Engineer: A phenylalanine stands in a loop of this target, beside a helical surface of leucines and charged residues. The protein is phosphohistidine phosphatase from Anditalea andensis, possibly one domain of it, and the binder is a nanobody.

The target sequence is: MFIIQQIMKKLLTILRHGEAQSLDSAPDDFSRPLSAKGRKDILRISNLIKSRNTSFDLLLKSPSKRTVETALLLLDHVSIPKVVIEDSIYESSMENLLQIIKTKSVGTSNALIIGHNPSITSLINYLTNDYHIHVQPGTMVRLEVYVGDWTHITQGSASVLEVIQ

The starting nanobody is: QVQLQESGGGLVQPGGSLRLSCAASGDILDIYGMGWYRQAPGHQRELVAVKYTERHFSYTESVKGRFTISRDNARKMVYLQMNSLKPEDTAVYYCNAEFIRASRGRIESYNYWGQGTQVTVSS

Numbering runs sequentially along each chain, without an antibody scheme. How do they meet?

Analyst: The nanobody's CDR2 covers that phenylalanine, target Phe30, CDR1 meets target Lys65, and CDR3 reaches along the helical surface to target Asp76. All structures and outcomes here are computed, so every statement about binding is a prediction from a modeled interface. Each mutant is built on, and compared with, the best design so far, the incumbent.

Engineer: What does Tyr52Leu+Ala102Ser+Gly105Val do to the nanobody?

Analyst: It is predicted to be severely damaging. In the incumbent, Tyr52 rests on target Phe30, Ala102 sits against target Leu72, Leu73 and Asp76, and the Gly105 backbone hydrogen-bonds to Asp76. The mutant has no reliable placement, so its contacts cannot identify a cause.

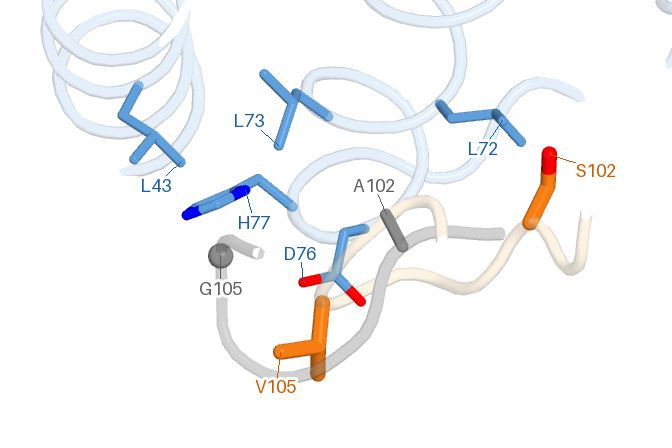
Ala102Ser and Gly105Val overlaid on the earlier pose near target Leu72, Leu73 and Asp76, with old side chains gray, new ones orange and target residues blue. The close-ups each come from a single predicted structure, whose polar contacts are dashed; the text counts only contacts that most of the models share.

Engineer: And Tyr32Glu, in CDR1?

Analyst: Predicted affinity is lower. Tyr32 hydrogen-bonds to the backbone of target Pro63 and Lys65 and leans on Lys65 and Val68. Glutamate keeps only the Val68 contact and forms no salt bridge with the lysine, suggesting that a ring suits this spot better than an acid.

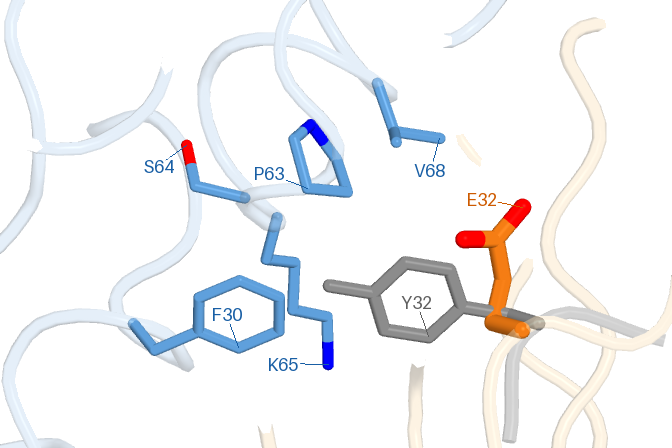
Tyr32Glu beside target Pro63, Lys65 and Val68.

Engineer: How does Tyr32Asp+Arg55His+Ile100Tyr fare?

Analyst: It scores far below the incumbent. Besides removing the Tyr32 ring, it alters Arg55, which lies against target Ser88, and Ile100, which touches target Lys65 and Leu72. No dependable complex emerges, leaving the cause unresolved.

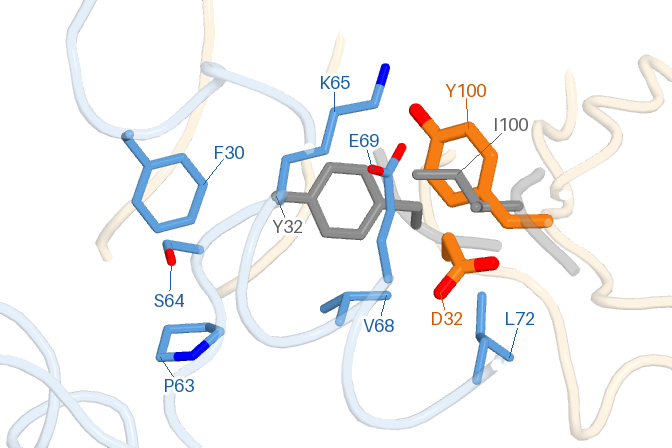
Tyr32Asp and Ile100Tyr with target Lys65, Val68 and Leu72.

Engineer: What about Tyr32Glu+Tyr52Phe+Ser103Tyr?

Analyst: That combination is predicted to be damaging. Glu32 again reaches only target Val68, while Phe52 preserves the contact with target Phe30. Ser103 grazes target Asp76, but Tyr103 has no stable partner, and the nanobody's Arg104 loses its backbone bond to Asp76. Tyr32Glu is unfavorable alone, so the other replacements need not be responsible.

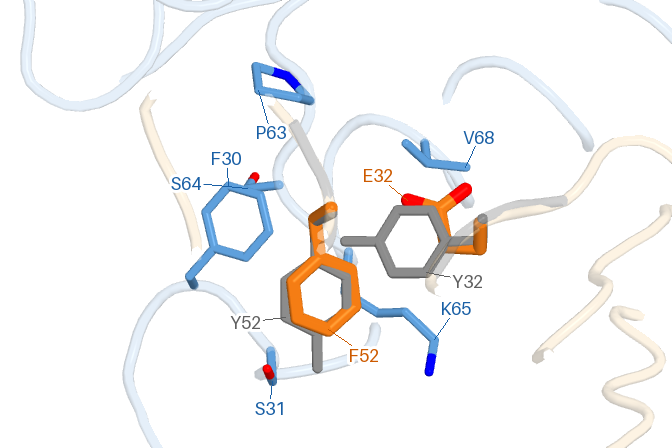
Tyr32Glu and Tyr52Phe near target Phe30, Lys65 and Val68.

Engineer: Does Ser58Arg change anything?

Analyst: Yes, it is predicted to be advantageous and becomes the incumbent. Ser58, in CDR2, has no lasting contact with the target. Arginine lies along target Pro27 and forms a salt bridge with target Asp28. Its length and positive charge probably bring this acidic loop within reach.

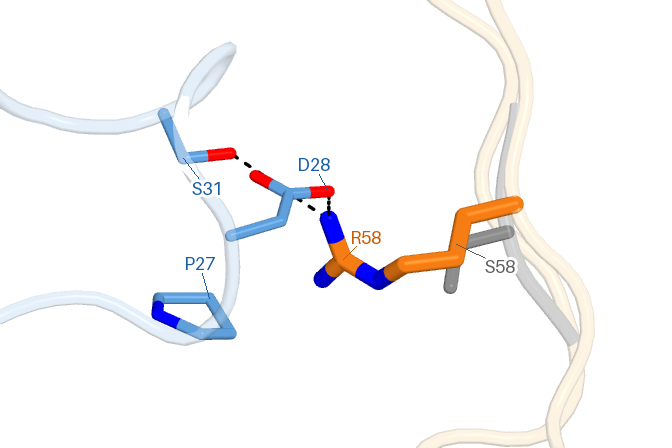
Ser58Arg with target Pro27, Asp28 and Ser31.

Engineer: With Arg58 in place, what comes of Tyr52Leu+Glu54Arg+Arg55Tyr?

Analyst: Predicted affinity is much lower. Leu52 still meets target Phe30. Position 54 still skims target Asp87, and Tyr55 rests on it, as Arg55 does in this incumbent. However, the nanobody's Thr53 loses its hydrogen bond to Asp87 while gaining contact with Phe30, which may reflect a less favorable seating of CDR2.

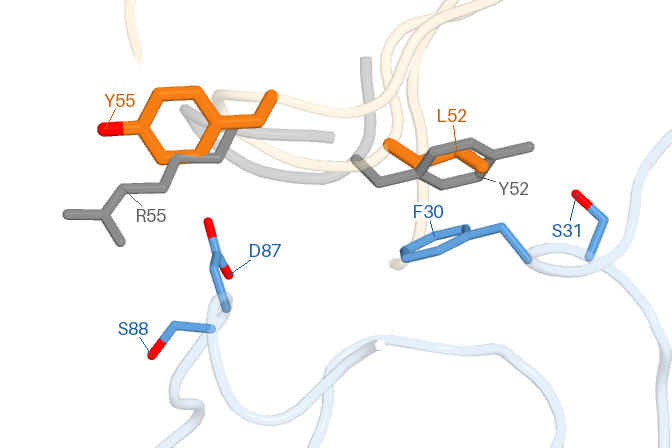
Tyr52Leu and Arg55Tyr near target Phe30, Asp87 and Ser88.

Engineer: And Arg104Phe, in CDR3?

Analyst: It is predicted to be tolerated, with no real gain, so Arg104 stays. Both residues hydrogen-bond to target Asp76 through their backbone, which likely explains why such different side chains are interchangeable.

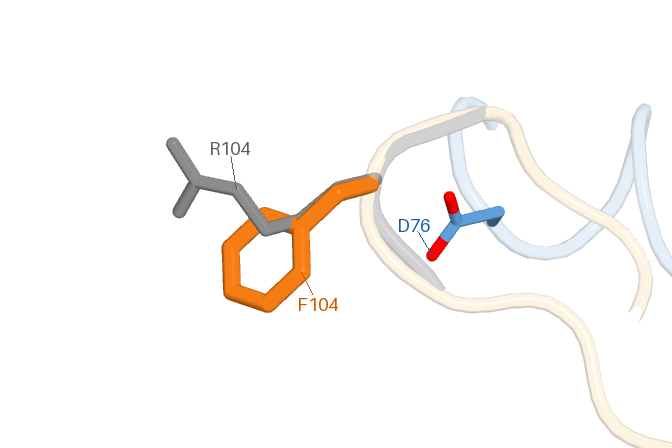
Arg104Phe beside target Asp76.

Engineer: Where does Leu29Lys+Tyr32Phe+Ser103Arg land?

Analyst: It scores above the incumbent, and all three replacements carry forward. Phe32 gives up the tyrosine's hydrogen bonds but nestles against target Phe30 and Ser64 as well as Lys65 and Val68. Neither residue at 29 engages the target steadily, and position 103 only brushes target Asp76 before and after. Broader ring packing is a plausible explanation, but no replacement is isolated here.

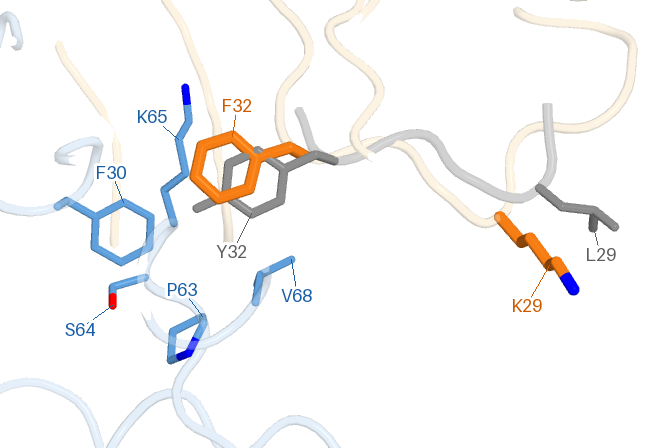
Tyr32Phe and Leu29Lys, with target Phe30, Ser64, Lys65 and Val68.

Engineer: What happens with Tyr52Thr+His56Ala+Glu98Met?

Analyst: Predicted affinity falls steeply. The mutant removes the Tyr52 ring from target Phe30, the His56 ring from target Phe30 and Tyr90, and the charge that pairs Glu98 with target Lys65. It finds no convincing binding position, and any of those losses could contribute.

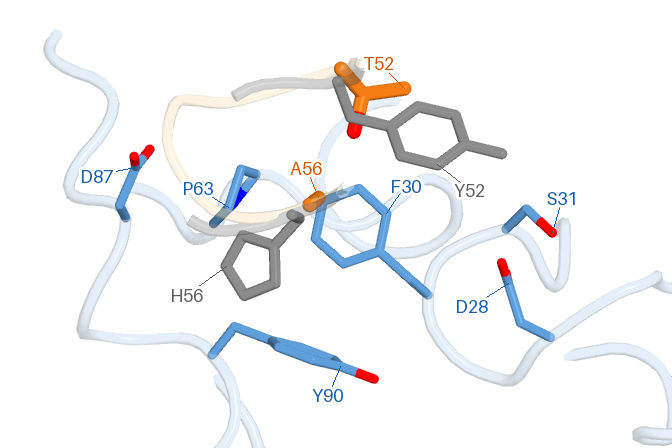
His56Ala and Tyr52Thr overlaid on the earlier pose near target Phe30 and Tyr90.

Engineer: How about Arg103His alone?

Analyst: It scores level with the incumbent, which keeps Arg103. Either side chain makes only glancing contact with target Asp76, so a full positive charge seems unnecessary here.

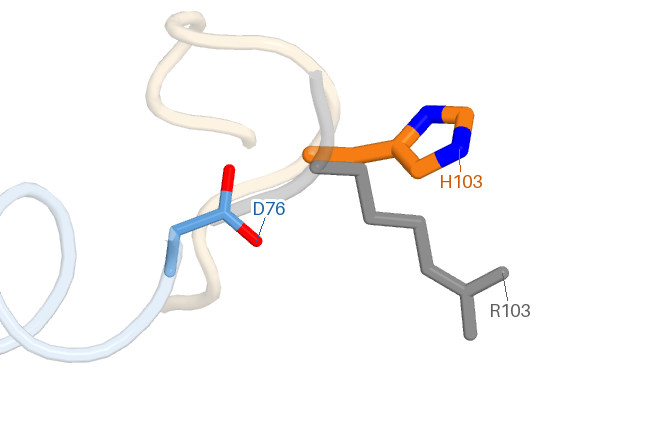
Arg103His next to target Asp76.

Engineer: What is the prediction for Tyr52Asn+Gly105Thr+Ile107Trp?

Analyst: It is predicted to be heavily damaging. Asn52 still touches target Phe30, and Trp107 covers target Arg39, Glu69 and Leu73 as isoleucine does. But the backbone bonds from positions 104 and 105 to target Asp76 both vanish. Threonine, branched close to its backbone, may distort the loop, though the other replacements could also matter.

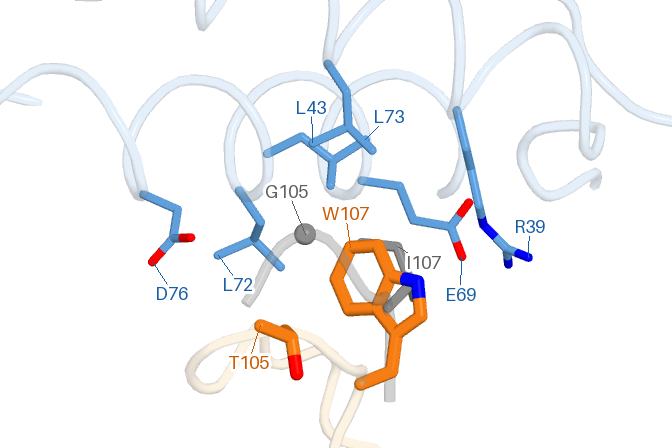
Ile107Trp and Gly105Thr with target Arg39, Glu69, Leu73 and Asp76.

Engineer: And Tyr52Gly+Glu54Gly+Ile107Leu?

Analyst: This mutant scores below the incumbent. Gly52 loses touch with target Phe30, position 54 remains marginal at target Asp87, and Leu107 keeps the isoleucine's partners. The nanobody's Thr53 lets go of Asp87, and its His56 leaves target Tyr90 and gains a hydrogen bond to target Asp28. Its Ile100 adds contact with target Glu69. Two glycines may loosen CDR2 more than these additions can offset.

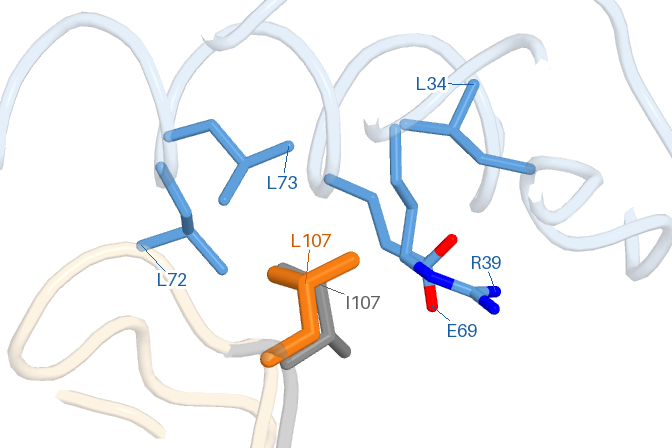
Ile107Leu among target Arg39, Glu69 and Leu73.

Engineer: How does Tyr52Leu+Arg101Leu+Gly105Arg compare?

Analyst: Its predicted affinity is far lower. Position 52 still contacts target Phe30, and 101 remains at the fringe of target Leu72. Arg105 keeps the backbone bond to target Asp76 and adds packing and a hydrogen bond with target His77, but approaches target Lys50, a like charge. The nanobody's Ala102 also loses target Leu73, and its Arg104 loses Asp76. Repulsion may contribute, alongside the missing tyrosine.

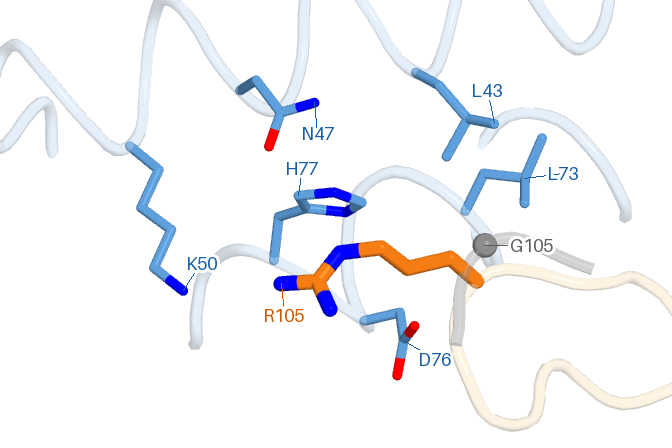
Gly105Arg near target Lys50, Asp76 and His77.

Engineer: What does Tyr52Ser+Arg58Ser+Ile107Leu give?

Analyst: A mutant that scores far below the incumbent. Ser52 still reaches target Phe30, and Leu107 retains the same neighbors. Ser58 gives up target Pro27 and the salt bridge, only skimming target Asp28. That undoes an earlier predicted gain and probably accounts for part of the drop.

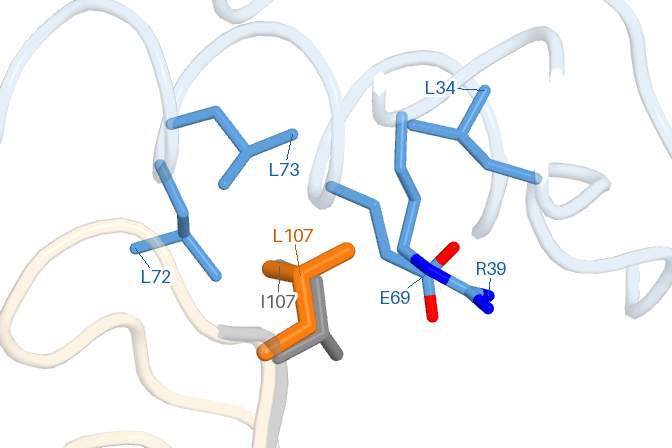
Ile107Leu beside target Arg39, Leu72 and Leu73.

Engineer: What about Gly105Asn by itself?

Analyst: Predicted affinity is essentially unchanged, and Gly105 stays. Asparagine preserves the backbone bond to target Asp76, touches target Leu43 and hydrogen-bonds to target His77. Glycine is therefore not required in the model, though the contacts don't explain why these additions bring no gain.

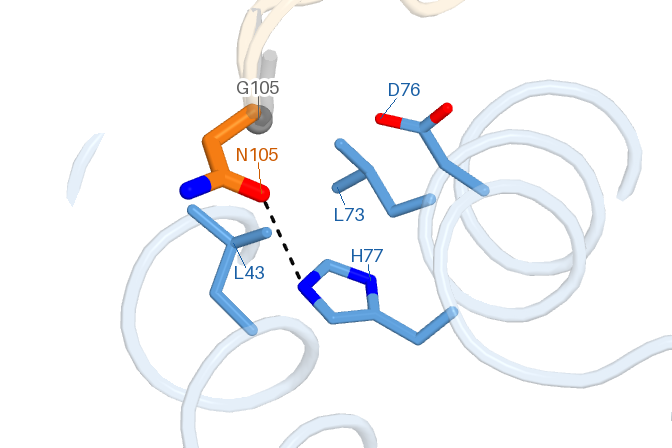
Gly105Asn with target Leu43, Asp76 and His77.

Engineer: And Phe32Tyr+Arg58Ile+Ala102His?

Analyst: It is predicted to be strongly damaging. Tyr32 regains its hydrogen bonds to the target backbone but, of the four packing partners, keeps only Lys65. Ile58 touches target Pro27 and Asp28 with no salt bridge. His102 trades target Leu72 and Leu73 for packing and a hydrogen bond with target Asp76, which loses its bonds to the backbone of nanobody Arg104 and Gly105. Although Ile107 picks up Leu72, all three loops lose contacts, so the cost may be shared.

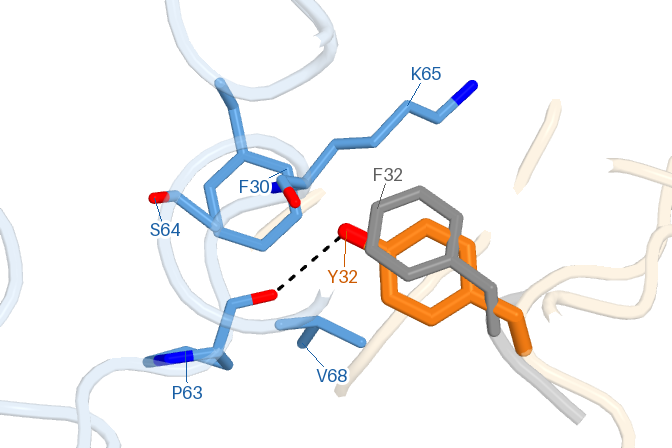
Phe32Tyr with target Phe30, Pro63, Lys65 and Val68.

Engineer: What does Ile107Ser do?

Analyst: It scores below the incumbent. Isoleucine lies across target Arg39, Glu69 and Leu73. Serine hydrogen-bonds to the first two and still packs against Glu69, but loses Leu73. The nanobody's Ile100 gains target Val68, while its Gly105 loses the bond to target Asp76. Nonpolar bulk apparently serves better here than small polar contacts, even between charged residues.

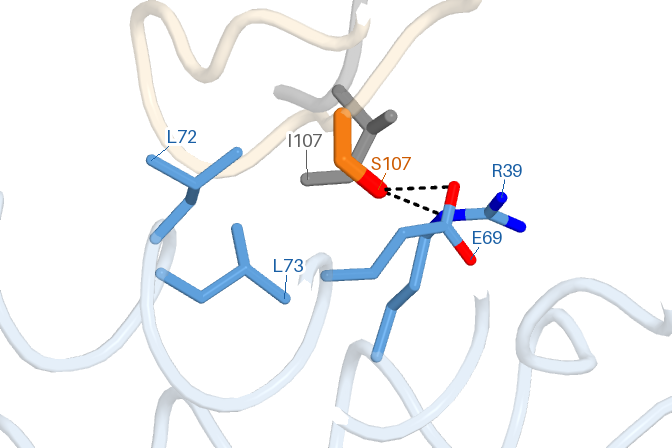
Ile107Ser among target Arg39, Glu69 and Leu73.

Engineer: Which design is best overall?

Analyst: The one carrying Leu29Lys+Tyr32Phe+Ser58Arg+Ser103Arg. It scores above the starting nanobody and has a confidently predicted interface.

Its sequence is: QVQLQESGGGLVQPGGSLRLSCAASGDIKDIFGMGWYRQAPGHQRELVAVKYTERHFRYTESVKGRFTISRDNARKMVYLQMNSLKPEDTAVYYCNAEFIRARRGRIESYNYWGQGTQVTVSS

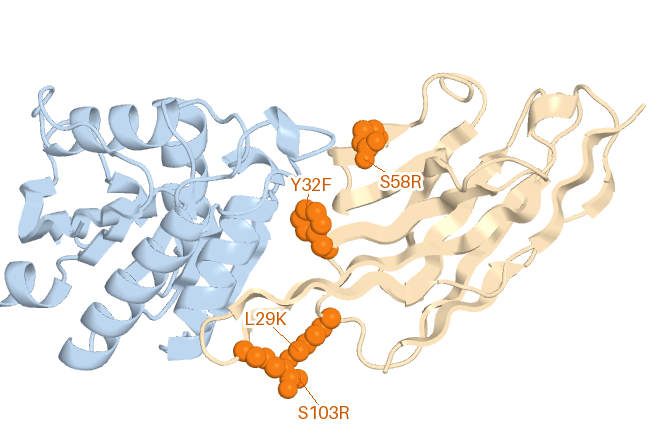
The whole final complex, with the target pale blue, the binder pale orange and side chains that differ from the start as orange spheres.

Engineer: So what does this target want from a binder?

Analyst: The predictions favor arginine at nanobody position 58, facing target Asp28, and an aromatic ring rather than an acid at 32, against target Lys65 and Val68. They also favor nonpolar bulk, such as isoleucine, at 107 over target Leu73.

Around target Phe30, the best design keeps Tyr52 and His56. Every mutant altering Tyr52 scores lower, but each includes other replacements, so its own importance remains uncertain. The design also retains Thr53 bonded to target Asp87, Glu98 paired with target Lys65, and nonpolar Ile100 and Ala102 against target Leu72, though none is varied alone.

At target Asp76, the predictions favor preserving the backbone bonds from nanobody positions 104 and 105, with some freedom of side chain at 103 through 105. They argue against serine at 107 and, more tentatively, against valine, threonine or arginine at 105 and replacements that pull CDR2 off target Asp87.